The target is an ArsC family transcriptional regulator.

Target sequence: MNLIVIGTKKCKETQKAERYFKERRIQFHFRDLNEKGLAKGELENITRSLDIDEVFDENGDRFKKLNLQYMVFNKFDKLLEDSLLLKTPVVRNGSKCTVGFDPDTWKKWIEESKK

Starting binder sequence: GMSPREKARELARIAEGYLANPEAIPDVPLEEADEVFVASFMLIDELEEEDEEFRRVRRRFEEIRKKGSLSSEDFIELLRRLLKIFRRYA

All structures and binding outcomes described here are computational predictions, and none has been measured.

## Round 1: p.Phe61Trp + p.Glu62Leu

With p.Phe61Trp + p.Glu62Leu, the binder ranks far lower than the starting design, which remains the baseline. In helix 4 of the binder, Phe61 lies against target Tyr70, Met71 and Val72, while Glu62 only grazes target Gln69. The variant cannot be placed reliably on the target. Tryptophan may be too large for the space the phenyl ring fills, although its effect cannot be separated from that of Leu62.

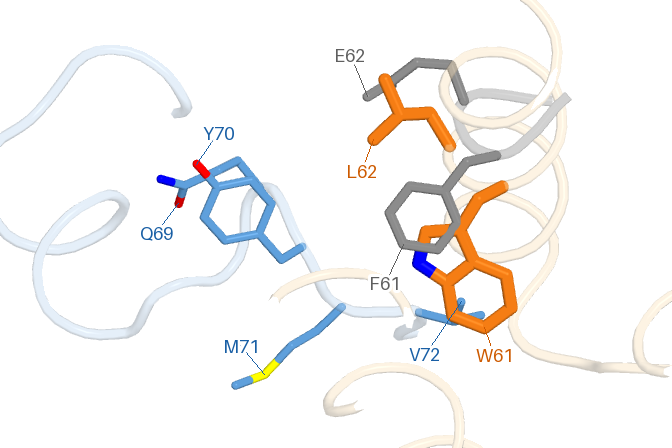
The p.Phe61Trp + p.Glu62Leu sites beside target Gln69 to Val72, with old side chains in gray, new ones in orange and target residues in blue. Only one of the repeated predictions is pictured each time, with dashes for its possible hydrogen bonds; only those that persist from model to model count as bonds in the text.

## Round 2: p.Val38Ile + p.Arg65Tyr

Predicted affinity falls sharply with p.Val38Ile + p.Arg65Tyr, and the pair is discarded. Val38, in binder helix 3, rests on target Tyr70 and Met71. Arg65, in helix 4, hydrogen-bonds to the backbone of target Leu68, Gln69 and Met71. No dependable complex emerges for the variant. Arginine can donate hydrogen bonds to several backbone carbonyls at once, which a tyrosine hydroxyl cannot do. That loss is a plausible cause, though the extra bulk of isoleucine may contribute.

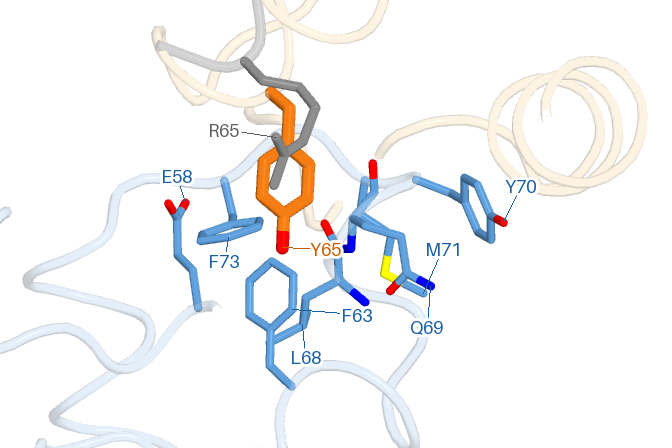
The p.Arg65Tyr substitution, overlaid on the baseline pose, with target residues including Leu68, Gln69 and Met71.

## Round 3: p.Tyr89His

The single substitution p.Tyr89His ranks higher and becomes the new baseline. Position 89 lies in helix 5, near the binder's C terminus, where neither tyrosine nor histidine keeps a steady contact with the target. The contacts therefore do not explain the gain. An indirect effect of the smaller, more polar ring on the binder's own fold is possible.

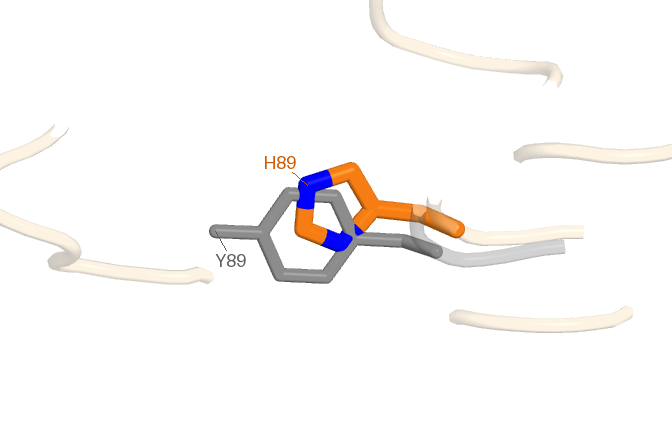
The p.Tyr89His site, with no target residue near enough to be drawn.

## Round 4: p.Glu23Ala + p.Asp34Asn

The predicted effect of p.Glu23Ala + p.Asp34Asn is positive, and both substitutions join His89 in the baseline. Binder position 23, in helix 2, has no lasting target contact before or after. In helix 3, Asn34 does what Asp34 does: it lies against target Met71 and hydrogen-bonds to the backbone of Val72.

Since these contacts are unchanged, the reason is uncertain. A neutral amide can both donate and accept hydrogen bonds, and it may be easier to bury beside nonpolar residues than a carboxylate. Each substitution also removes a negative charge, however, and neither can be credited alone.

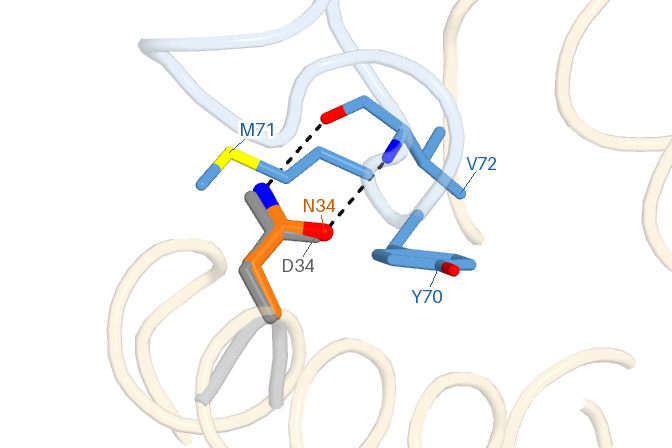
The p.Asp34Asn substitution next to target Tyr70, Met71 and Val72.

## Round 5: p.Leu30Lys + p.Phe61Leu

The variant p.Leu30Lys + p.Phe61Leu ranks about level with the baseline and is not adopted. Leu30, in binder helix 3, packs against target Val72, which lysine only brushes. Leu61 keeps the contact with target Tyr70 but gives up Met71 and Val72. Elsewhere, binder Arg65 gains a salt bridge to target Glu58, and binder Leu70 settles against Val72. These gains may offset the losses, making a smaller hydrophobic residue tolerable at position 61 in this combination.

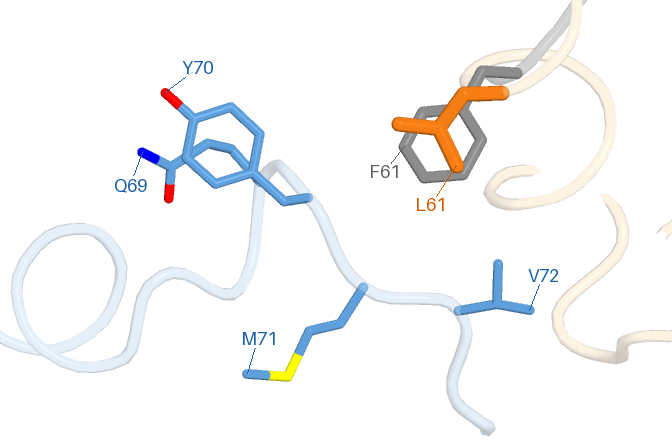
The p.Phe61Leu substitution with target Gln69, Tyr70, Met71 and Val72.

## Round 6: p.Phe37Val + p.Val38Asn

A design carrying p.Phe37Val + p.Val38Asn is expected to be a much weaker binder, so the baseline stands. Both sites are in helix 3. Phe37 packs against target Val72, whereas Val37 merely skims Tyr70. Val38 meets target Asn67, Tyr70 and Met71, of which Asn38 retains only Tyr70.

The disturbance spreads. Binder Leu30 loses target Val72, Phe61 loses Met71, and Arg65 loses its hydrogen bond to Leu68, although binder Leu70 gains packing against Val72. Shrinking one side chain while making its neighbor polar probably erodes the hydrophobic surface that seats the target loop.

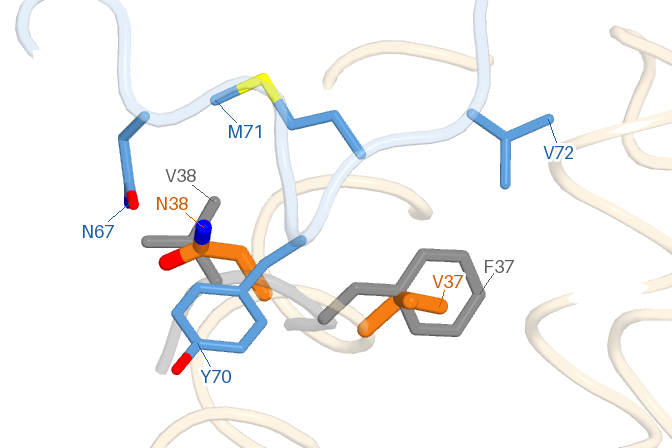
The p.Phe37Val + p.Val38Asn pair facing target Asn67, Tyr70, Met71 and Val72.

## Round 7: p.Phe37Asp

On its own, p.Phe37Asp is far inferior by the score and is rejected. The phenyl ring that meets target Val72 gives way to a short, charged side chain, and the model no longer settles on a trustworthy binding mode. This round isolates binder position 37. The likely explanation is that aspartate removes nonpolar packing and places a carboxylate beside a valine side chain, which cannot compensate it for lost water.

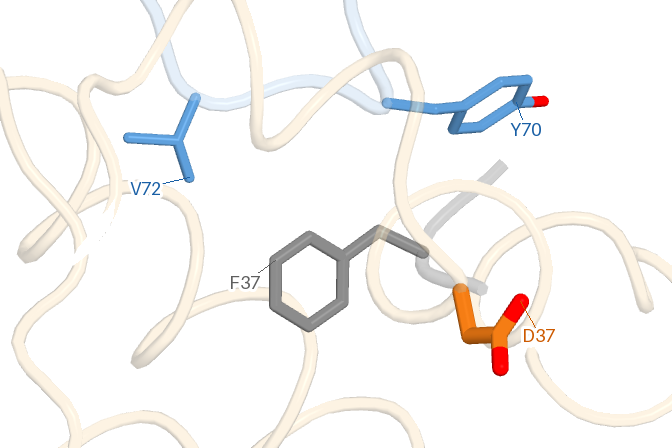
The p.Phe37Asp substitution, overlaid on the baseline pose, near target Tyr70 and Val72.

## Round 8: p.Ile64Phe

Predicted affinity is essentially unchanged by p.Ile64Phe, and the baseline keeps isoleucine. Ile64, in binder helix 4, sits against target Val72. Phenylalanine, though larger, makes only glancing contact with that residue, while binder Leu70 comes to pack against it. One hydrophobic contact appears to stand in for another, and the added volume brings no net benefit.

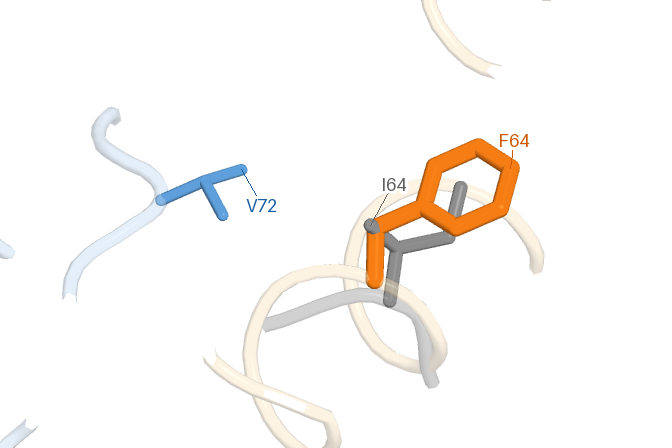
The p.Ile64Phe substitution beside target Val72.

## Round 9: p.Arg65Val + p.Leu70Glu

The combination p.Arg65Val + p.Leu70Glu has a strongly negative predicted effect and is set aside. In the baseline, binder Arg65 hydrogen-bonds to the backbone of target Leu68 and Met71 and lies along Gln69, Met71 and Val72. Leu70, in a binder loop, lightly touches Val72. The variant's position on the target is too uncertain to assign contacts. Valine has neither the reach nor the side-chain donors of arginine, and glutamate brings charge toward a nonpolar patch, so either could contribute.

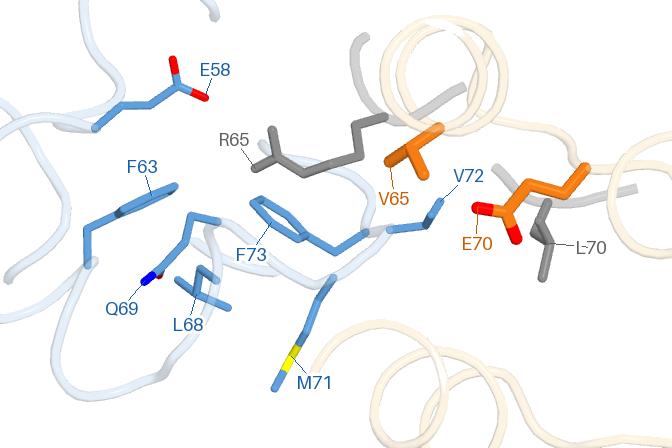
The p.Arg65Val + p.Leu70Glu pair, overlaid on the baseline pose, with target residues including Leu68, Gln69, Met71 and Val72.

## Round 10: p.Phe37Leu + p.Arg65Glu

With p.Phe37Leu + p.Arg65Glu, the design ranks lower, and the baseline is retained. Leu37 makes only marginal contact with target Tyr70 and Val72. Glu65 brushes target Leu68, Gln69, Met71 and Val72 without forming the arginine's hydrogen bonds, as expected of a carboxylate that cannot donate to backbone carbonyls. Binder Leu70 gains packing against Val72 as Leu30 loses it. Both substituted sites loosen, and their shares in the decline are unresolved.

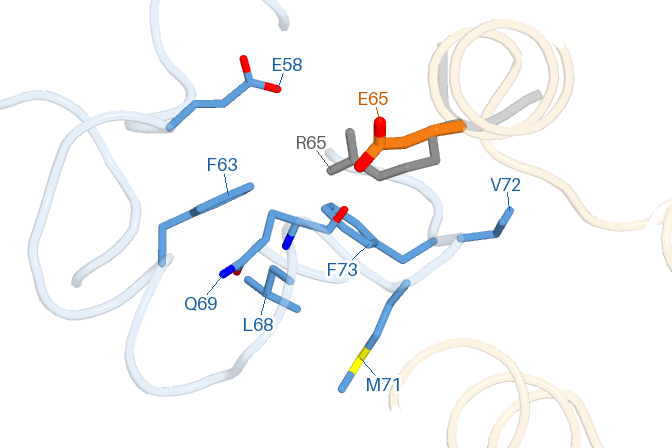
The p.Arg65Glu substitution among target residues including Leu68, Gln69, Met71 and Val72.

## Round 11: p.Asn34Met + p.Phe37Tyr

Predicted affinity falls steeply with p.Asn34Met + p.Phe37Tyr, and neither substitution is kept. In the baseline, both binder residues engage target Val72, Asn34 through a hydrogen bond to its backbone and Phe37 through packing. The variant yields no reliable pose, so the explanation rests on chemistry. Methionine cannot reproduce the amide's hydrogen bonding, and tyrosine adds a hydroxyl that may find neither room nor a partner.

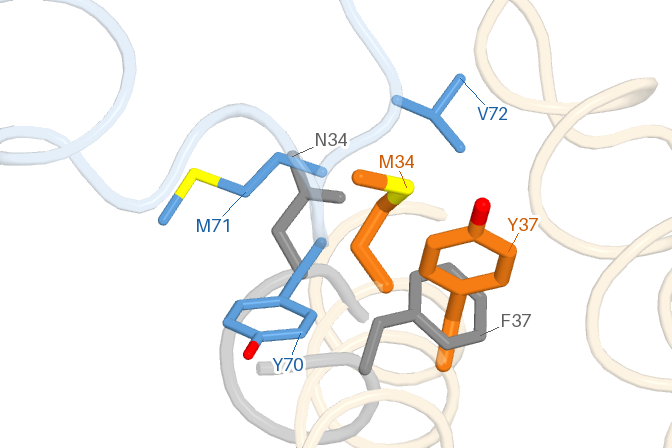
The p.Asn34Met + p.Phe37Tyr pair with target Tyr70, Met71 and Val72.

## Round 12: p.Phe61Trp + p.Arg65Tyr

The variant p.Phe61Trp + p.Arg65Tyr ranks far below the baseline and is dropped. It alters both the ring that packs against target Tyr70, Met71 and Val72 and the arginine that holds the nearby backbone, and no credible bound arrangement results. Each substitution also appears, with a different partner, in a similarly poor variant in round 1 or 2. The pattern suggests that these bulky aromatics fit badly in binder helix 4, although neither is tested alone.

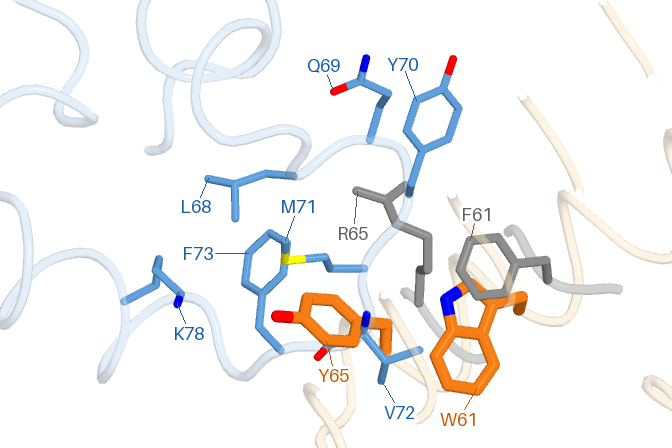
The p.Phe61Trp + p.Arg65Tyr pair, overlaid on the baseline pose, with target Leu68 to Phe73 and Lys78.

## Round 13: p.Asn34Trp

The p.Asn34Trp variant is expected to be a far weaker binder, and asparagine stays. A large indole replaces the small amide that fits against target Met71 and bonds to the Val72 backbone, and the complex can no longer be modelled with confidence. Together with the acceptance of aspartate and asparagine, and the poor showing of the methionine variant, this suggests that binder position 34 needs a short polar side chain.

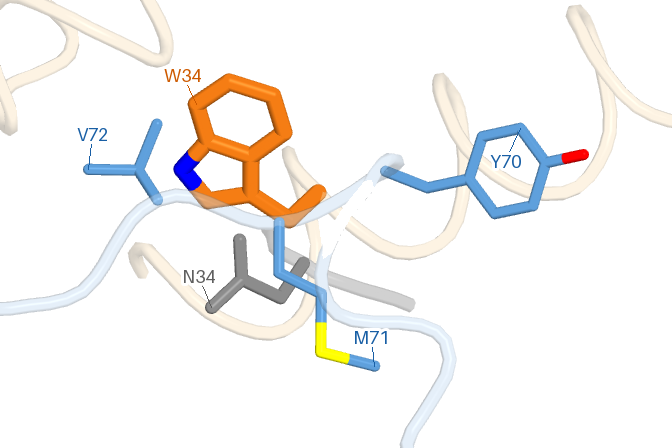
The p.Asn34Trp substitution near target Tyr70, Met71 and Val72.

## Round 14: p.Leu30Val + p.Ile64Trp

The pair p.Leu30Val + p.Ile64Trp is inferior by the score and is not carried forward. Binder Leu30 and Ile64 both pack against target Val72, whereas the shorter Val30 and the much larger Trp64 only graze it. Binder Leu70 again closes in on Val72. Rounds 5 and 8 each loosen one of these contacts without a net penalty, so loosening both may be more than Leu70 can offset. A poor fit of either new side chain is also possible.

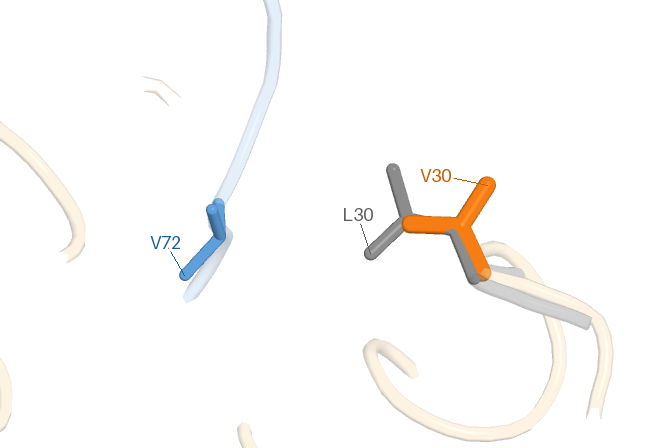
The p.Leu30Val substitution beside target Val72.

## Round 15: p.Arg58Ala + p.Leu70Glu

For p.Arg58Ala + p.Leu70Glu the predicted effect is negative, leaving the baseline as it is. Binder position 58, in helix 4, has no steady target contact with either side chain. Glu70 packs against target Val72, which Leu70 scarcely reaches, but binder Arg65 loses its own packing there. A new contact need not be favorable, and this one puts a charged residue against a nonpolar one. Removing Arg58 could also affect the binder internally.

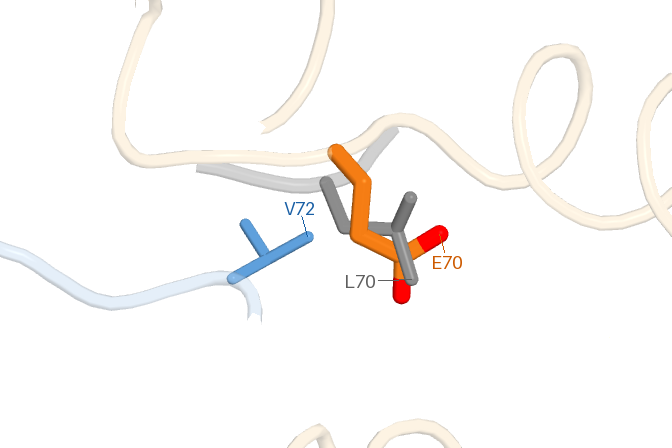
The p.Leu70Glu substitution next to target Val72.

## Round 16: p.Met42Lys + p.Arg81Leu

Predicted affinity rises with p.Met42Lys + p.Arg81Leu, and both substitutions enter the baseline. Met42, in binder helix 3, lies against target Tyr70. Lys42 preserves that contact and adds a hydrogen bond to target Asn67. Lysine suits such a site because its methylene chain can rest on an aromatic ring while its amino group reaches a polar partner. The new bond is a plausible source of the gain, but Leu81 in helix 5 may contribute, even though that position has no steady target contact before or after.

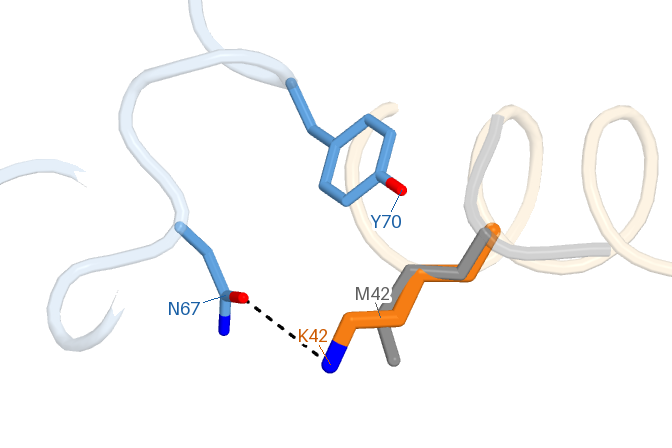
The p.Met42Lys substitution with target Asn67 and Tyr70.

## Round 17: p.Phe41Asn + p.Phe61Val

Introducing p.Phe41Asn + p.Phe61Val gives a design that ranks much lower than the new baseline and is rejected. In binder helix 3, Asn41 still meets target Tyr70, though it offers less nonpolar surface than phenylalanine. Val61 keeps none of the contacts that Phe61 makes with the target. In addition, binder Arg65 loses its packing against target Gln69, and a backbone-to-backbone hydrogen bond between binder Gly68 and target Asn74 disappears. Removing both rings probably leaves the target loop poorly supported.

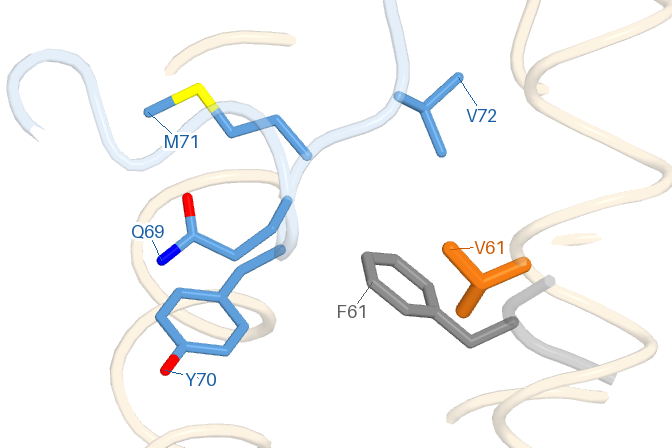
The p.Phe61Val substitution facing target Gln69, Tyr70, Met71 and Val72.

## Round 18: p.Arg65Leu

The p.Arg65Leu variant is expected to be a weaker binder, so arginine is kept. Leucine still packs against target Met71 and Val72, but the hydrogen bonds to the backbone of Leu68, Gln69 and Met71 are gone. Binder Phe61 also loses Met71 and Val72, and binder Gly68 loses its bond to target Asn74. This single substitution indicates that nonpolar packing replaces only part of the arginine's role, perhaps because its hydrogen bonds position the target loop for neighboring contacts.

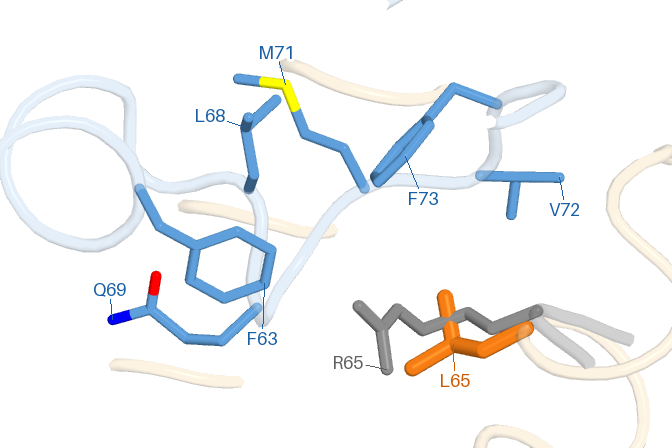
The p.Arg65Leu substitution among target residues including Leu68, Gln69, Met71 and Val72.

## The resulting design

The best design overall is the baseline established in round 16. It carries p.Glu23Ala + p.Asp34Asn + p.Met42Lys + p.Arg81Leu + p.Tyr89His, ranks far higher than the starting design, and has a confidently predicted interface.

Final binder sequence: GMSPREKARELARIAEGYLANPAAIPDVPLEEANEVFVASFKLIDELEEEDEEFRRVRRRFEEIRKKGSLSSEDFIELLRLLLKIFRRHA

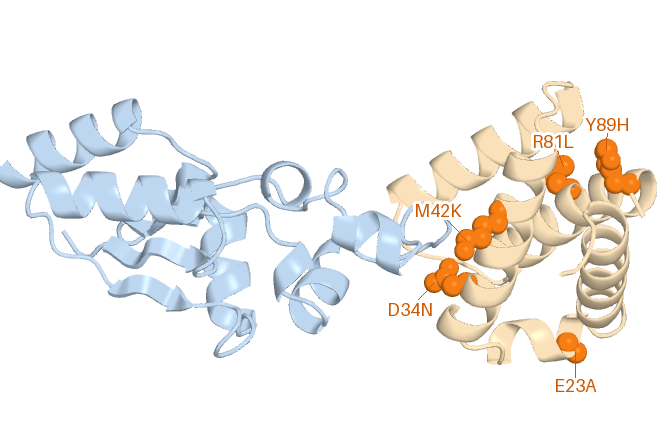
The whole final complex, with the target in pale blue, the binder in pale orange and side chains that differ from the start as orange spheres.

The predictions favor a binder whose helices 3 and 4 cradle the target loop from Asn67 to Asn74, covering Tyr70, Met71 and Val72 with nonpolar side chains. Binder Phe37, Val38, Phe41 and Phe61 supply much of this surface, with the most direct evidence for Phe37. Leu30 and Ile64 flank target Val72 and appear more tolerant, although no replacement tested there improves the ranking.

Around this packing, the predictions favor hydrogen bonds to the loop's backbone: arginine at binder position 65 for target Leu68, Gln69 and Met71, and a short polar residue such as asparagine at 34 for Val72. In the best design, binder Lys42 also bonds to target Asn67, Asp45 to target Tyr70, and the Gly68 backbone to that of target Asn74.

The changes to avoid, by these predictions, are a negative charge at binder position 37, bulk at 34 and the loss of arginine at 65. Paired substitutions also argue, less directly, against tryptophan or valine at 61, asparagine at 38 or 41, and glutamate at 70.